Engineer: The target is adenosylcobinamide kinase from Synechococcales: MVAADSPASSGGALAPRRQLVTGPARSGKSRWAEHLARQHPGPVLYVATAGRHLEDPHWQARLEIHRQRRPPHWALAELQEGLAEGLSHLQPTELALVDALGSWVAWGLEQPPLSWQASVEALASAVEACPGRLILVSEQTGWGVVPPTAIGGLFRDRLGALEQELARRCQRSWLVVAGRALDLQAISEPVPR

The starting minibinder is: MTLEEIRKKIERVYGPDKRNYQYYPVDDDEELVETFREALKALEWALDNGGSAHVAYTAYYFAEEAEKKGIAKEELEELKKLIERLQ

Modelled complex:
């Protein structure tokens, strides 16, 4: 399942080149993703995909708590529109922790379907071609009722589809639920198509 | 080698610093020394395995902060040794 993109150049001591971490809100998925990133012996780039133009003080306080949890020597990049391009510039020694795909989907939510499809294809191509290592954080939003707004429903649908698209390009996918991380490749079969 | 010379050598090898990279401020002296050590470990590993513009600039940032406080002298010497490996 994952042989084509194994980290052959590092002699097998490093994590798989691309990993996806998903789960519901408050599952511990960000802590698990950070745990995985700490295993990387080289440089880590934390990629925040949240919008920079939000002036909500409660949002800023939550962002500060997240920053205090991370090792201070990890560089921070804020990438939304430029996410695919930013990943293409990673060096082979670097690991990018992209937190989270949901914010990137939200950024593109007003795009019509063809433009959105092109954005997804560009990001998927950048992920596939990325010279460095990637940990991609997603969120499981599809197990509950459909949100009461059309935009909320579109967000849910687009994030779920993006997650499937990017997971096909990852050597490891994790479902984090109730404080436990399940290695999906170890206990599952791929869905056809 | 001064910090200015270190910066110039990093720029010569890797080009100018990348935009939009930010670092968590570290006010406590002991935490700053430890953070600088972690950046140096990542830099050494990267140099052994192909190099990295970003971690070189990360180490430089924490070196500037440490020099302002007059701390981390051993770590500053280690940075100089690592930067001398750049060609």
């Amino acid at each position: 399942m994952v042989a084509a993109d194994s980290p052959a150049s590092s002699g097998g001591a490093l994590a798989p080149r691309r990993q996806l971490v998903t789960g519901p809100a408050r599952s511990g998925k960000s802590r698990w993703a950070e745990h995985l990133a700490r295993q990387h012996p080289g440089p880590v780039l934390y990629v925040a995909t949240a919008g920079r133009h939000l002036e909500d003080p409660h949002w800023q306080a939550r962002l500060e708590i997240h920053r205090q949890r991370r090792p201070p020597h990890w560089a921070l990049a804020e990438l939304q529109e430029g996410l695919a391009e930013g990943l293409s510039h990673l060096q082979p020694t670097e690991l990018a922790l992209v937190d989270a795909l949901g914010s990137w989907v939200a950024w593109g939510l007003e795009q019509p379907p063809l433009s959105w499809q092109a954005s997804v294809e560009a990001l998927a191509s950048a992920v596939e071609a990325c010279p460095g290592r990637l940990i991609l954080v997603s969120e499981q939003t599809g197990w509950g009722v459909v949100p009461p707004t059309a935009i909320g429903g579109l967000f849910r649908d687009r994030l779920g589809a993006l997650e499937q698209e990017l997971a096909r390009r990852c050597q490891r996918s994790w479902l984090v639920v109730a404080g436990r991380a399940l290695d999906l490749q170890a206990i599952s079969e791929p869905v056809p198509r | 080698m001064t910090l200015e010379e270190i910066r110039k050598k990093i720029e010569r090898v890797y080009g100018p610093d990348k935009r939009n990279y930010q670092y968590y401020p570290v006010d406590d002296d002991e935490e700053l020394v430890e953070t600088f050590r972690e950046a140096l470990k990542a830099l050494e590993w990267a140099l052994d395995n192909g190099g990295s513009a970003h971690v070189a600039y990360t180490a430089y940032y924490f070196a500037e902060e440490a020099e302002k406080k007059g701390i981390a002298k051993e770590e500053l010497e280690e940075l100089k040794k690592l930067i001398e490996r750049l060609q």

Analyst: Every structure and binding change here comes from a computed prediction, not a measurement.

Engineer: Say we engineer tyrosine 21 to leucine into the binder. Gain, loss, or no real change?

Analyst: A predicted gain, making this the incumbent, our best design so far. In this loop, tyrosine lies against target Leu45, Ala75 and Ala77, while leucine keeps only Ala75. It may fit the nonpolar patch more comfortably, though the contacts alone don't explain the gain.

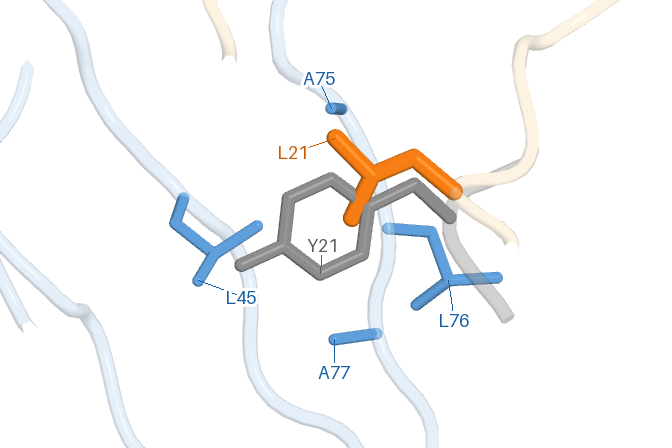
Tyrosine 21 to leucine, with the old side chain gray, the new one orange, and target Leu45, Ala75, Leu76 and Ala77 blue. These views use one predicted model apiece and draw its polar contacts as dashes; the text counts only contacts that most of the models share.

Engineer: Should alanine 39 to serine with valine 55 to tyrosine count as a gain-of-binding variant?

Analyst: No, predicted binding falls sharply. In the incumbent's helices, Ala39 grazes target His73 and Val55 rests on target Pro43. The variant cannot be placed reliably, and this round doesn't separate the substitutions.

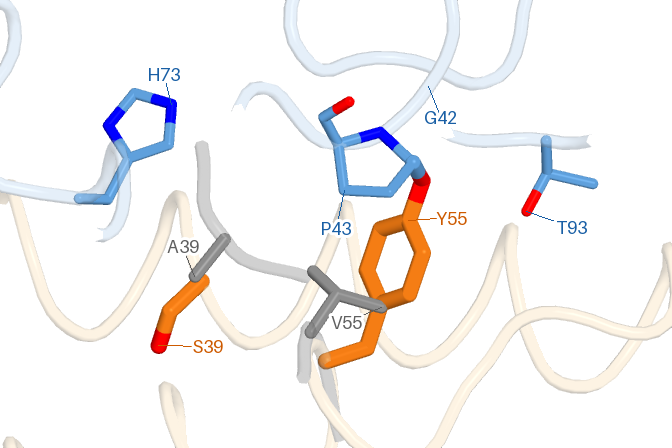
Alanine 39 to serine and valine 55 to tyrosine, near target Pro43 and His73.

Engineer: I'm thinking about tyrosine 60 to leucine. Worth it?

Analyst: Not for binding; no real change is expected. Neither side chain at this third-helix position touches the target consistently, and the incumbent stays.

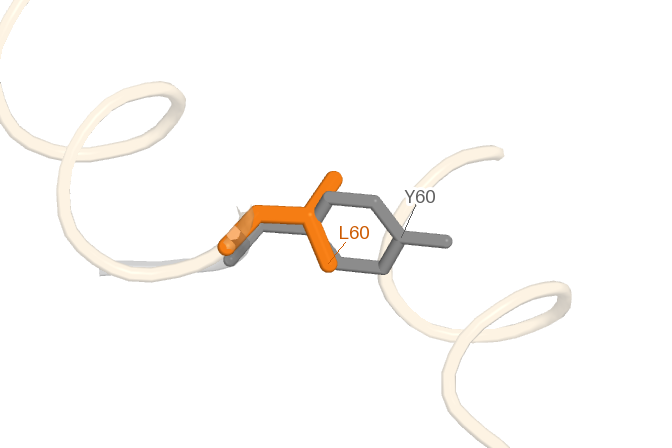
Tyrosine 60 to leucine, with no target residue close enough to draw.

Engineer: Does tryptophan 45 to methionine improve complementarity?

Analyst: No, modelled binding is far worse, with no dependable binding arrangement. From the binder's second helix, Trp45 covers target His40, Pro41, Gly42 and Thr93. A slim, flexible chain probably cannot replace a flat ring against those loops.

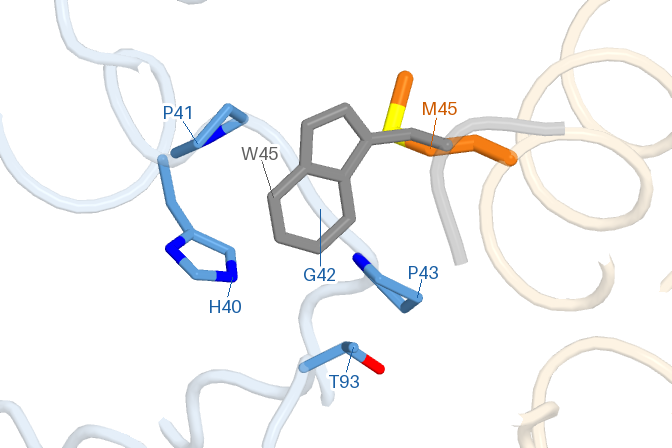
Tryptophan 45 to methionine, beside target His40, Pro41, Gly42 and Thr93.

Engineer: Say we make valine 55 to tyrosine alone. Gain, loss, or no real change?

Analyst: A large predicted loss, again without a reliable placement, so this substitution does that damage even without Ser39. The space Val55 occupies against target Pro43 is probably too tight for an aromatic ring.

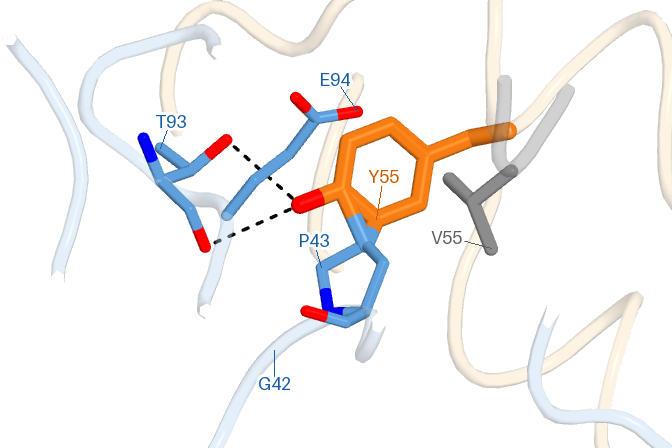
Valine 55 to tyrosine, near target Gly42, Pro43, Thr93 and Glu94.

Engineer: Should leucine 21 to methionine plus histidine 54 to tyrosine be considered a gain?

Analyst: No, it is predicted to lose binding. Methionine keeps leucine's contact with target Ala75. Position 54, in the binder's third helix, stays against target Glu94 but trades Pro43 for Leu45. That trade might be costly, but either substitution could be responsible.

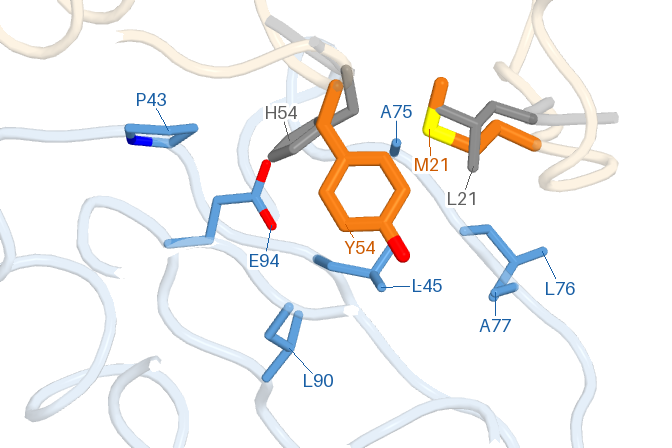
Leucine 21 to methionine and histidine 54 to tyrosine, with target Pro43, Leu45, Ala75 and Glu94.

Engineer: How about leucine 21 to phenylalanine with alanine 46 to phenylalanine? Worth it?

Analyst: Probably not; binding is predicted to fall steeply, leaving no trustworthy complex. Binder Leu21 touches target Ala75, and Ala46 sits against target Pro43 and Thr93. Crowding is plausible, especially where a ring replaces a methyl group, but neither substitution is isolated.

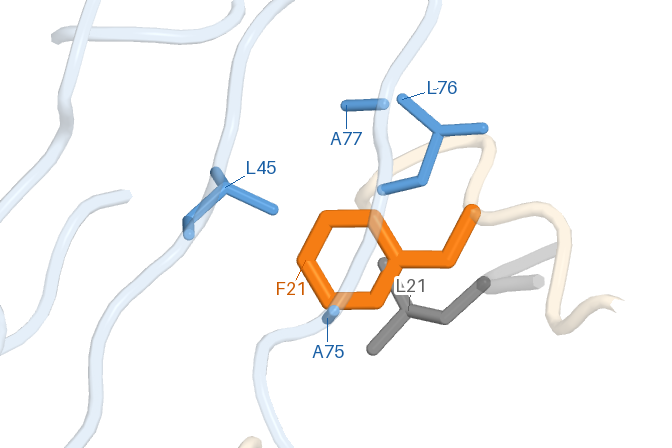
Leucine 21 to phenylalanine, facing target Leu45, Ala75 and Ala77.

Engineer: Does leucine 21 to aspartate with glycine 50 to threonine improve the fit?

Analyst: No, computed binding worsens greatly, and the binder's position becomes uncertain. Aspartate puts a charge where leucine meets the target's nonpolar Ala75. Threonine may strain the loop where glycine skims target Thr93. Either could hurt.

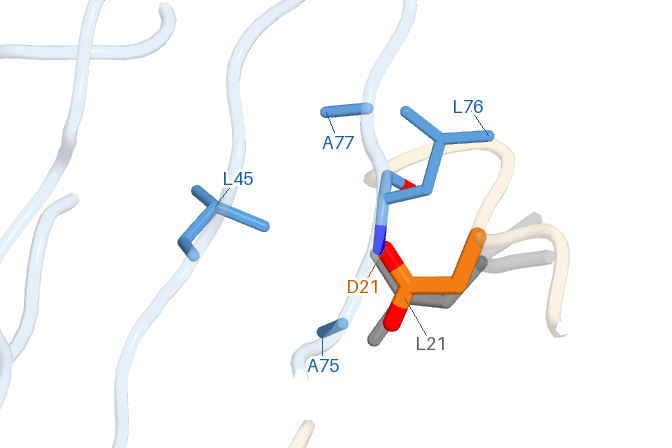
Leucine 21 to aspartate, near target Leu45, Ala75 and Ala77.

Engineer: Say we combine tyrosine 24 to glutamine and valine 55 to alanine. Gain, loss, or neither?

Analyst: A predicted gain, and both join Leu21 in the incumbent. Gln24, in a binder loop, keeps tyrosine's contacts with target Arg67 and Pro72, and Ala55 still meets target Pro43. Target Glu94 actually loses a salt bridge to binder Arg19 and contact with binder His54, so the contacts offer no clear explanation. Less bulk at 55 may help, consistent with tyrosine's result there, but the credit belongs to the pair.

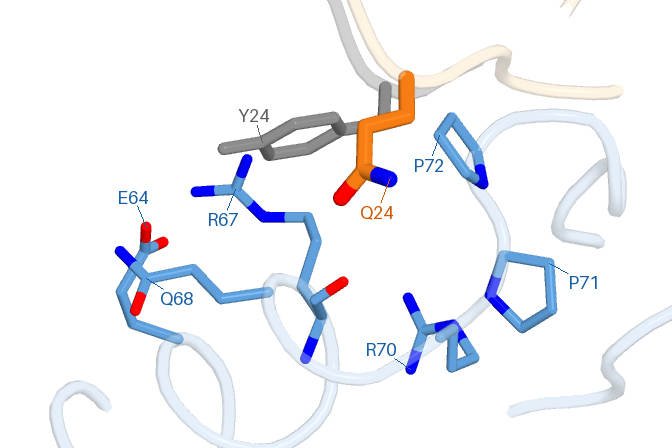
Tyrosine 24 to glutamine, beside target Arg67, Arg70 and Pro72.

Engineer: Should arginine 19 to tyrosine with histidine 54 to isoleucine count as a gain?

Analyst: Yes, it gains predicted binding and becomes the incumbent. Arg19, in a binder loop, touches only target His89. Tyrosine lies across target Leu45, Ala77, Leu79 and Gly86, and hydrogen-bonds to the backbone of Gly86 and Leu90. Its ring seems suited to that nonpolar patch, and its hydroxyl to the polar edge.

At 54, isoleucine keeps histidine's contacts with target Pro43 and Leu45 but gives up Ala75 and Val44, including a hydrogen bond to the Val44 backbone. It instead rests against target Glu94 and hydrogen-bonds to it through its own backbone. Elsewhere, binder Lys18 picks up target His89, Gln24 bonds to the backbone of target Arg67 and Arg70, and Leu21 loses a contact with target Ala77. Both substitutions may contribute.

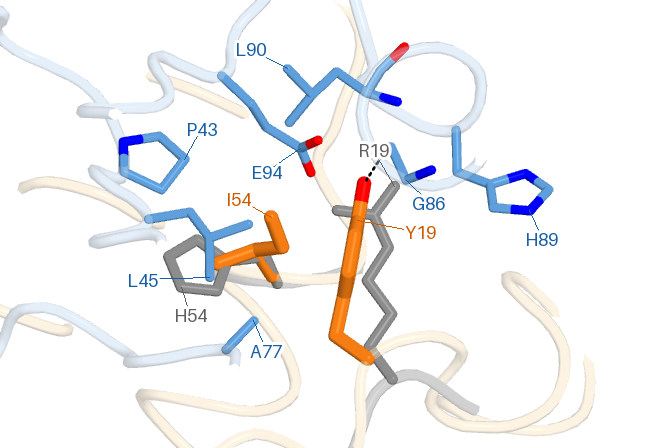
Arginine 19 to tyrosine and histidine 54 to isoleucine, among target Pro43, Leu45, Gly86, Leu90 and Glu94.

Engineer: I'm considering tryptophan 45 to phenylalanine with glycine 51 to proline. Worth it?

Analyst: Not for binding; little change is expected, so neither is kept. Phenylalanine loses target His40 but still covers Pro41, Gly42 and Thr93, suggesting a smaller ring suffices. Proline preserves the binder loop's backbone hydrogen bond to Thr93, while Ile54 slips off target Pro43.

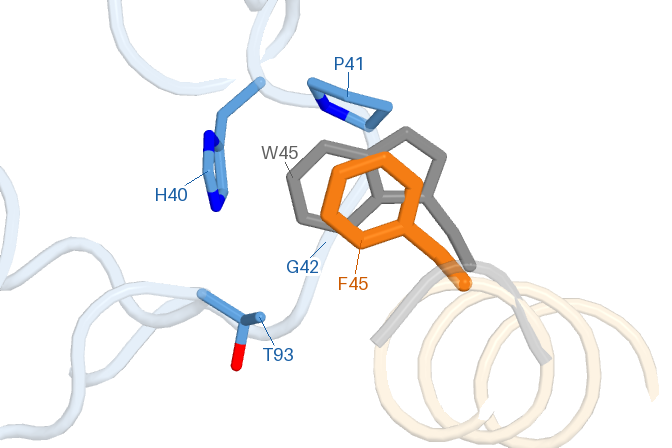
Tryptophan 45 to phenylalanine, with target His40, Pro41, Gly42 and Thr93.

Engineer: Does threonine 35 to arginine plus glycine 50 to glutamine improve complementarity?

Analyst: No, modelled binding is essentially unchanged, and the incumbent stands. Arg35, in the binder's second helix, retains target Pro72 and His73 and adds a hydrogen bond to the Pro72 backbone. Gln50 meets target Pro92, whereas glycine only brushes Thr93. Binder Tyr23 gains target Trp74, and Val26 loses target Pro72. Added contacts need not bring a net benefit.

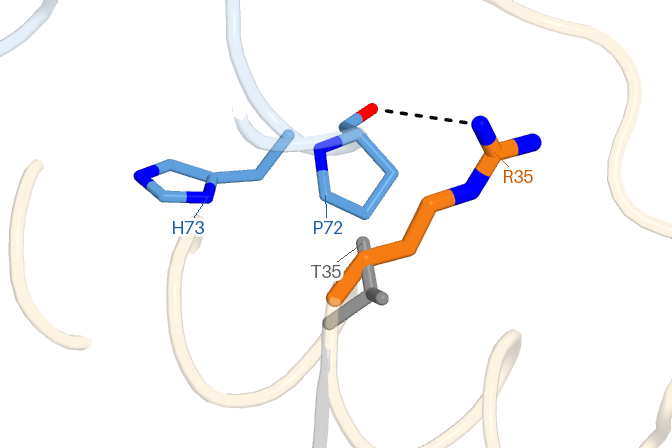
Threonine 35 to arginine, beside target Pro72 and His73.

Engineer: Say we introduce glycine 50 to serine and alanine 53 to valine. Gain, loss, or no real change?

Analyst: No real change is predicted. Ser50 hardly reaches target Pro92 and Thr93. Val53, in the binder's third helix, keeps alanine's backbone hydrogen bonds to target Gln91 and Glu94, and leans on Gln91 without evident reward.

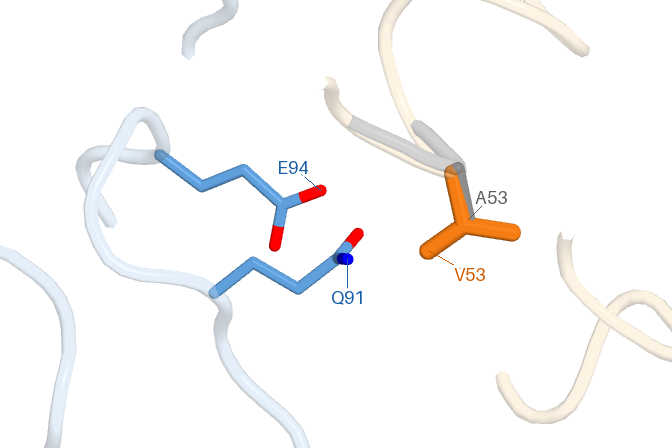
Alanine 53 to valine, near target Gln91 and Glu94.

Engineer: Should glutamine 24 to lysine with threonine 35 to tyrosine be considered a gain?

Analyst: No, the prediction is neutral. Lysine exchanges glutamine's hydrogen bonds to the target backbone at Arg67 and Arg70 for one at Gln68, and shifts its packing from Arg67 to Pro72. Tyr35 meets target Pro72 and His73 as threonine does, and binder Phe62 also reaches Pro72. The exchanges may balance out.

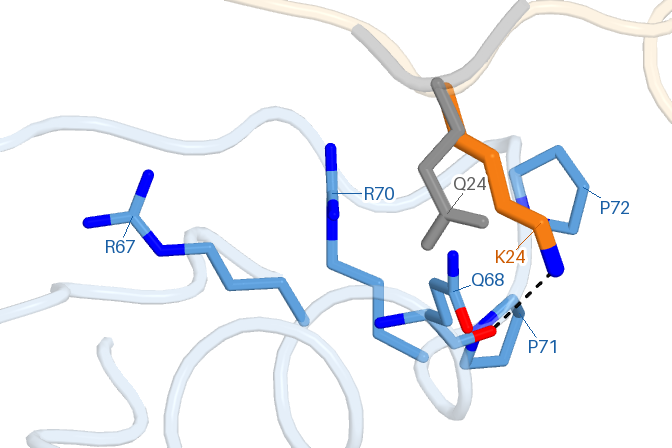
Glutamine 24 to lysine, with target Arg67, Gln68, Arg70 and Pro72.

Engineer: Is glycine 51 to alanine with alanine 53 to serine worth making?

Analyst: Not for binding, which is expected to stay about level. Both positions keep their backbone bonds, 51 to target Thr93 and 53 to Gln91 and Glu94. Serine adds a hydrogen bond to Gln91, while binder Val26 and Ile54 lose target Pro72 and Pro43, respectively.

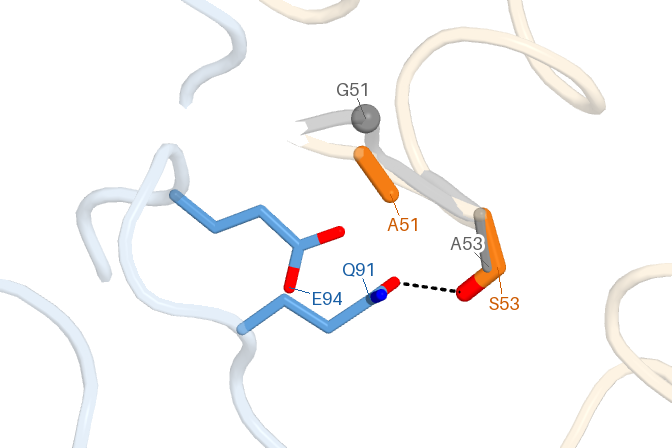
Glycine 51 to alanine and alanine 53 to serine, beside target Gln91 and Glu94.

Engineer: Does alanine 53 to isoleucine improve the fit?

Analyst: No, computed binding is about the same. The backbone bonds to target Gln91 and Glu94 persist, and the larger side chain adds no contact, suggesting the backbone does the work at binder position 53.

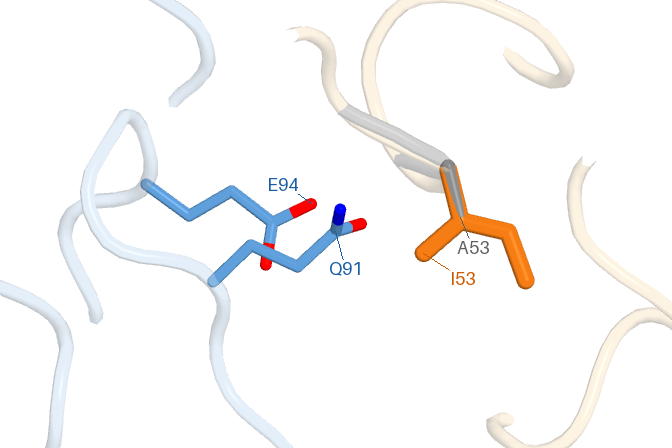
Alanine 53 to isoleucine, with target Gln91 and Glu94.

Engineer: Say we pair tryptophan 45 to tyrosine with alanine 53 to serine. Gain, loss, or neither?

Analyst: Neither, by prediction. Tyrosine keeps target Pro41 and Gly42 but loses His40 and Thr93. Serine again bonds to target Gln91, and binder Ile54 leaves target Pro43. A ring over Pro41 and Gly42 may be the essential feature.

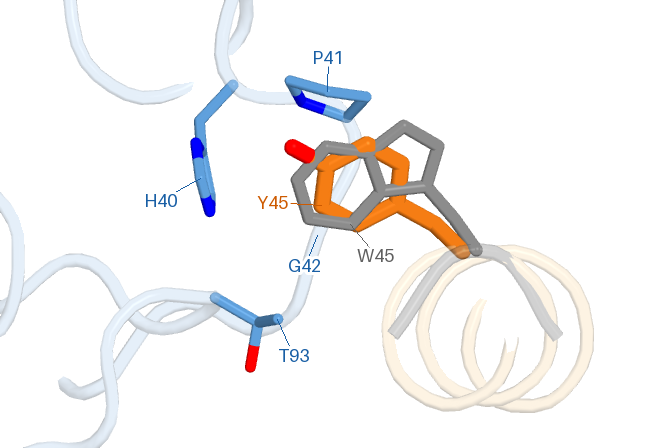
Tryptophan 45 to tyrosine, near target His40, Pro41, Gly42 and Thr93.

Engineer: Should alanine 53 to glycine count as a gain?

Analyst: No, it is predicted to be neutral. Even without a side chain, the bonds to target Gln91 and Glu94 hold, although binder Ile54 loses target Pro43.

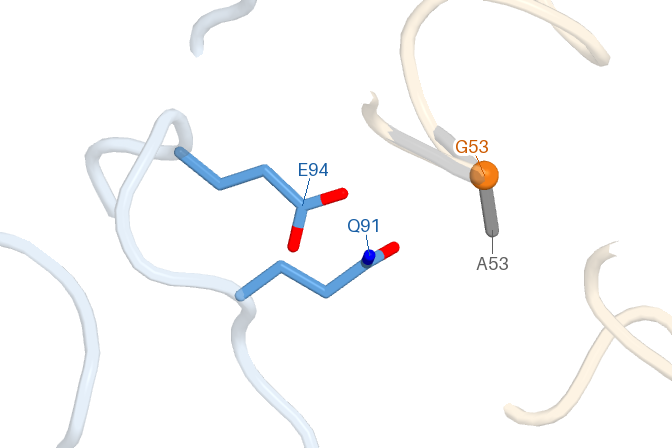
Alanine 53 to glycine, beside target Gln91 and Glu94.

Engineer: Which design ranks best overall?

Analyst: The incumbent with Tyr19, Leu21, Gln24, Ile54 and Ala55, predicted to bind far better than the start: MTLEEIRKKIERVYGPDKYNLQYQPVDDDEELVETFREALKALEWALDNGGSAIAAYTAYYFAEEAEKKGIAKEELEELKKLIERLQ

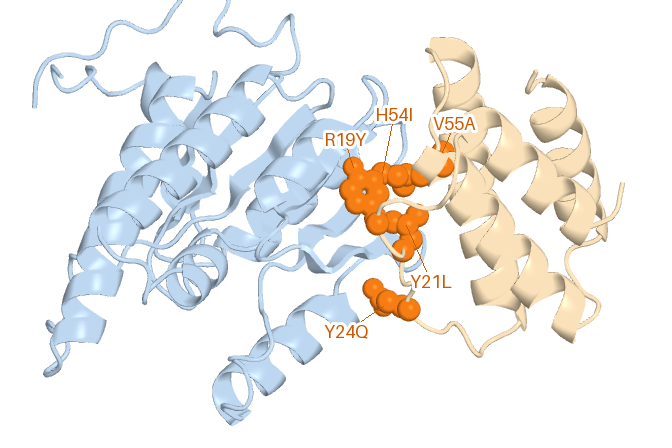
The final complex, with the target pale blue, the binder pale orange, and side chains that differ from the start as orange spheres.

Engineer: What does this target want from a binder?

Analyst: The predictions favor nonpolar cover around target Leu45, Ala75 and Ala77, from binder Leu21 and the pair Tyr19 and Ile54. They favor Gln24 near the target backbone together with a small Ala55 against target Pro43, and an aromatic ring at binder position 45 over target Pro41 and Gly42. Binder positions 51 and 53 bond through their backbones and, like 35, tolerate varied side chains. The predictions argue against tyrosine at 55 and methionine at 45. They also cast doubt on phenylalanine at 46 and aspartate at 21, though those appear only in paired substitutions.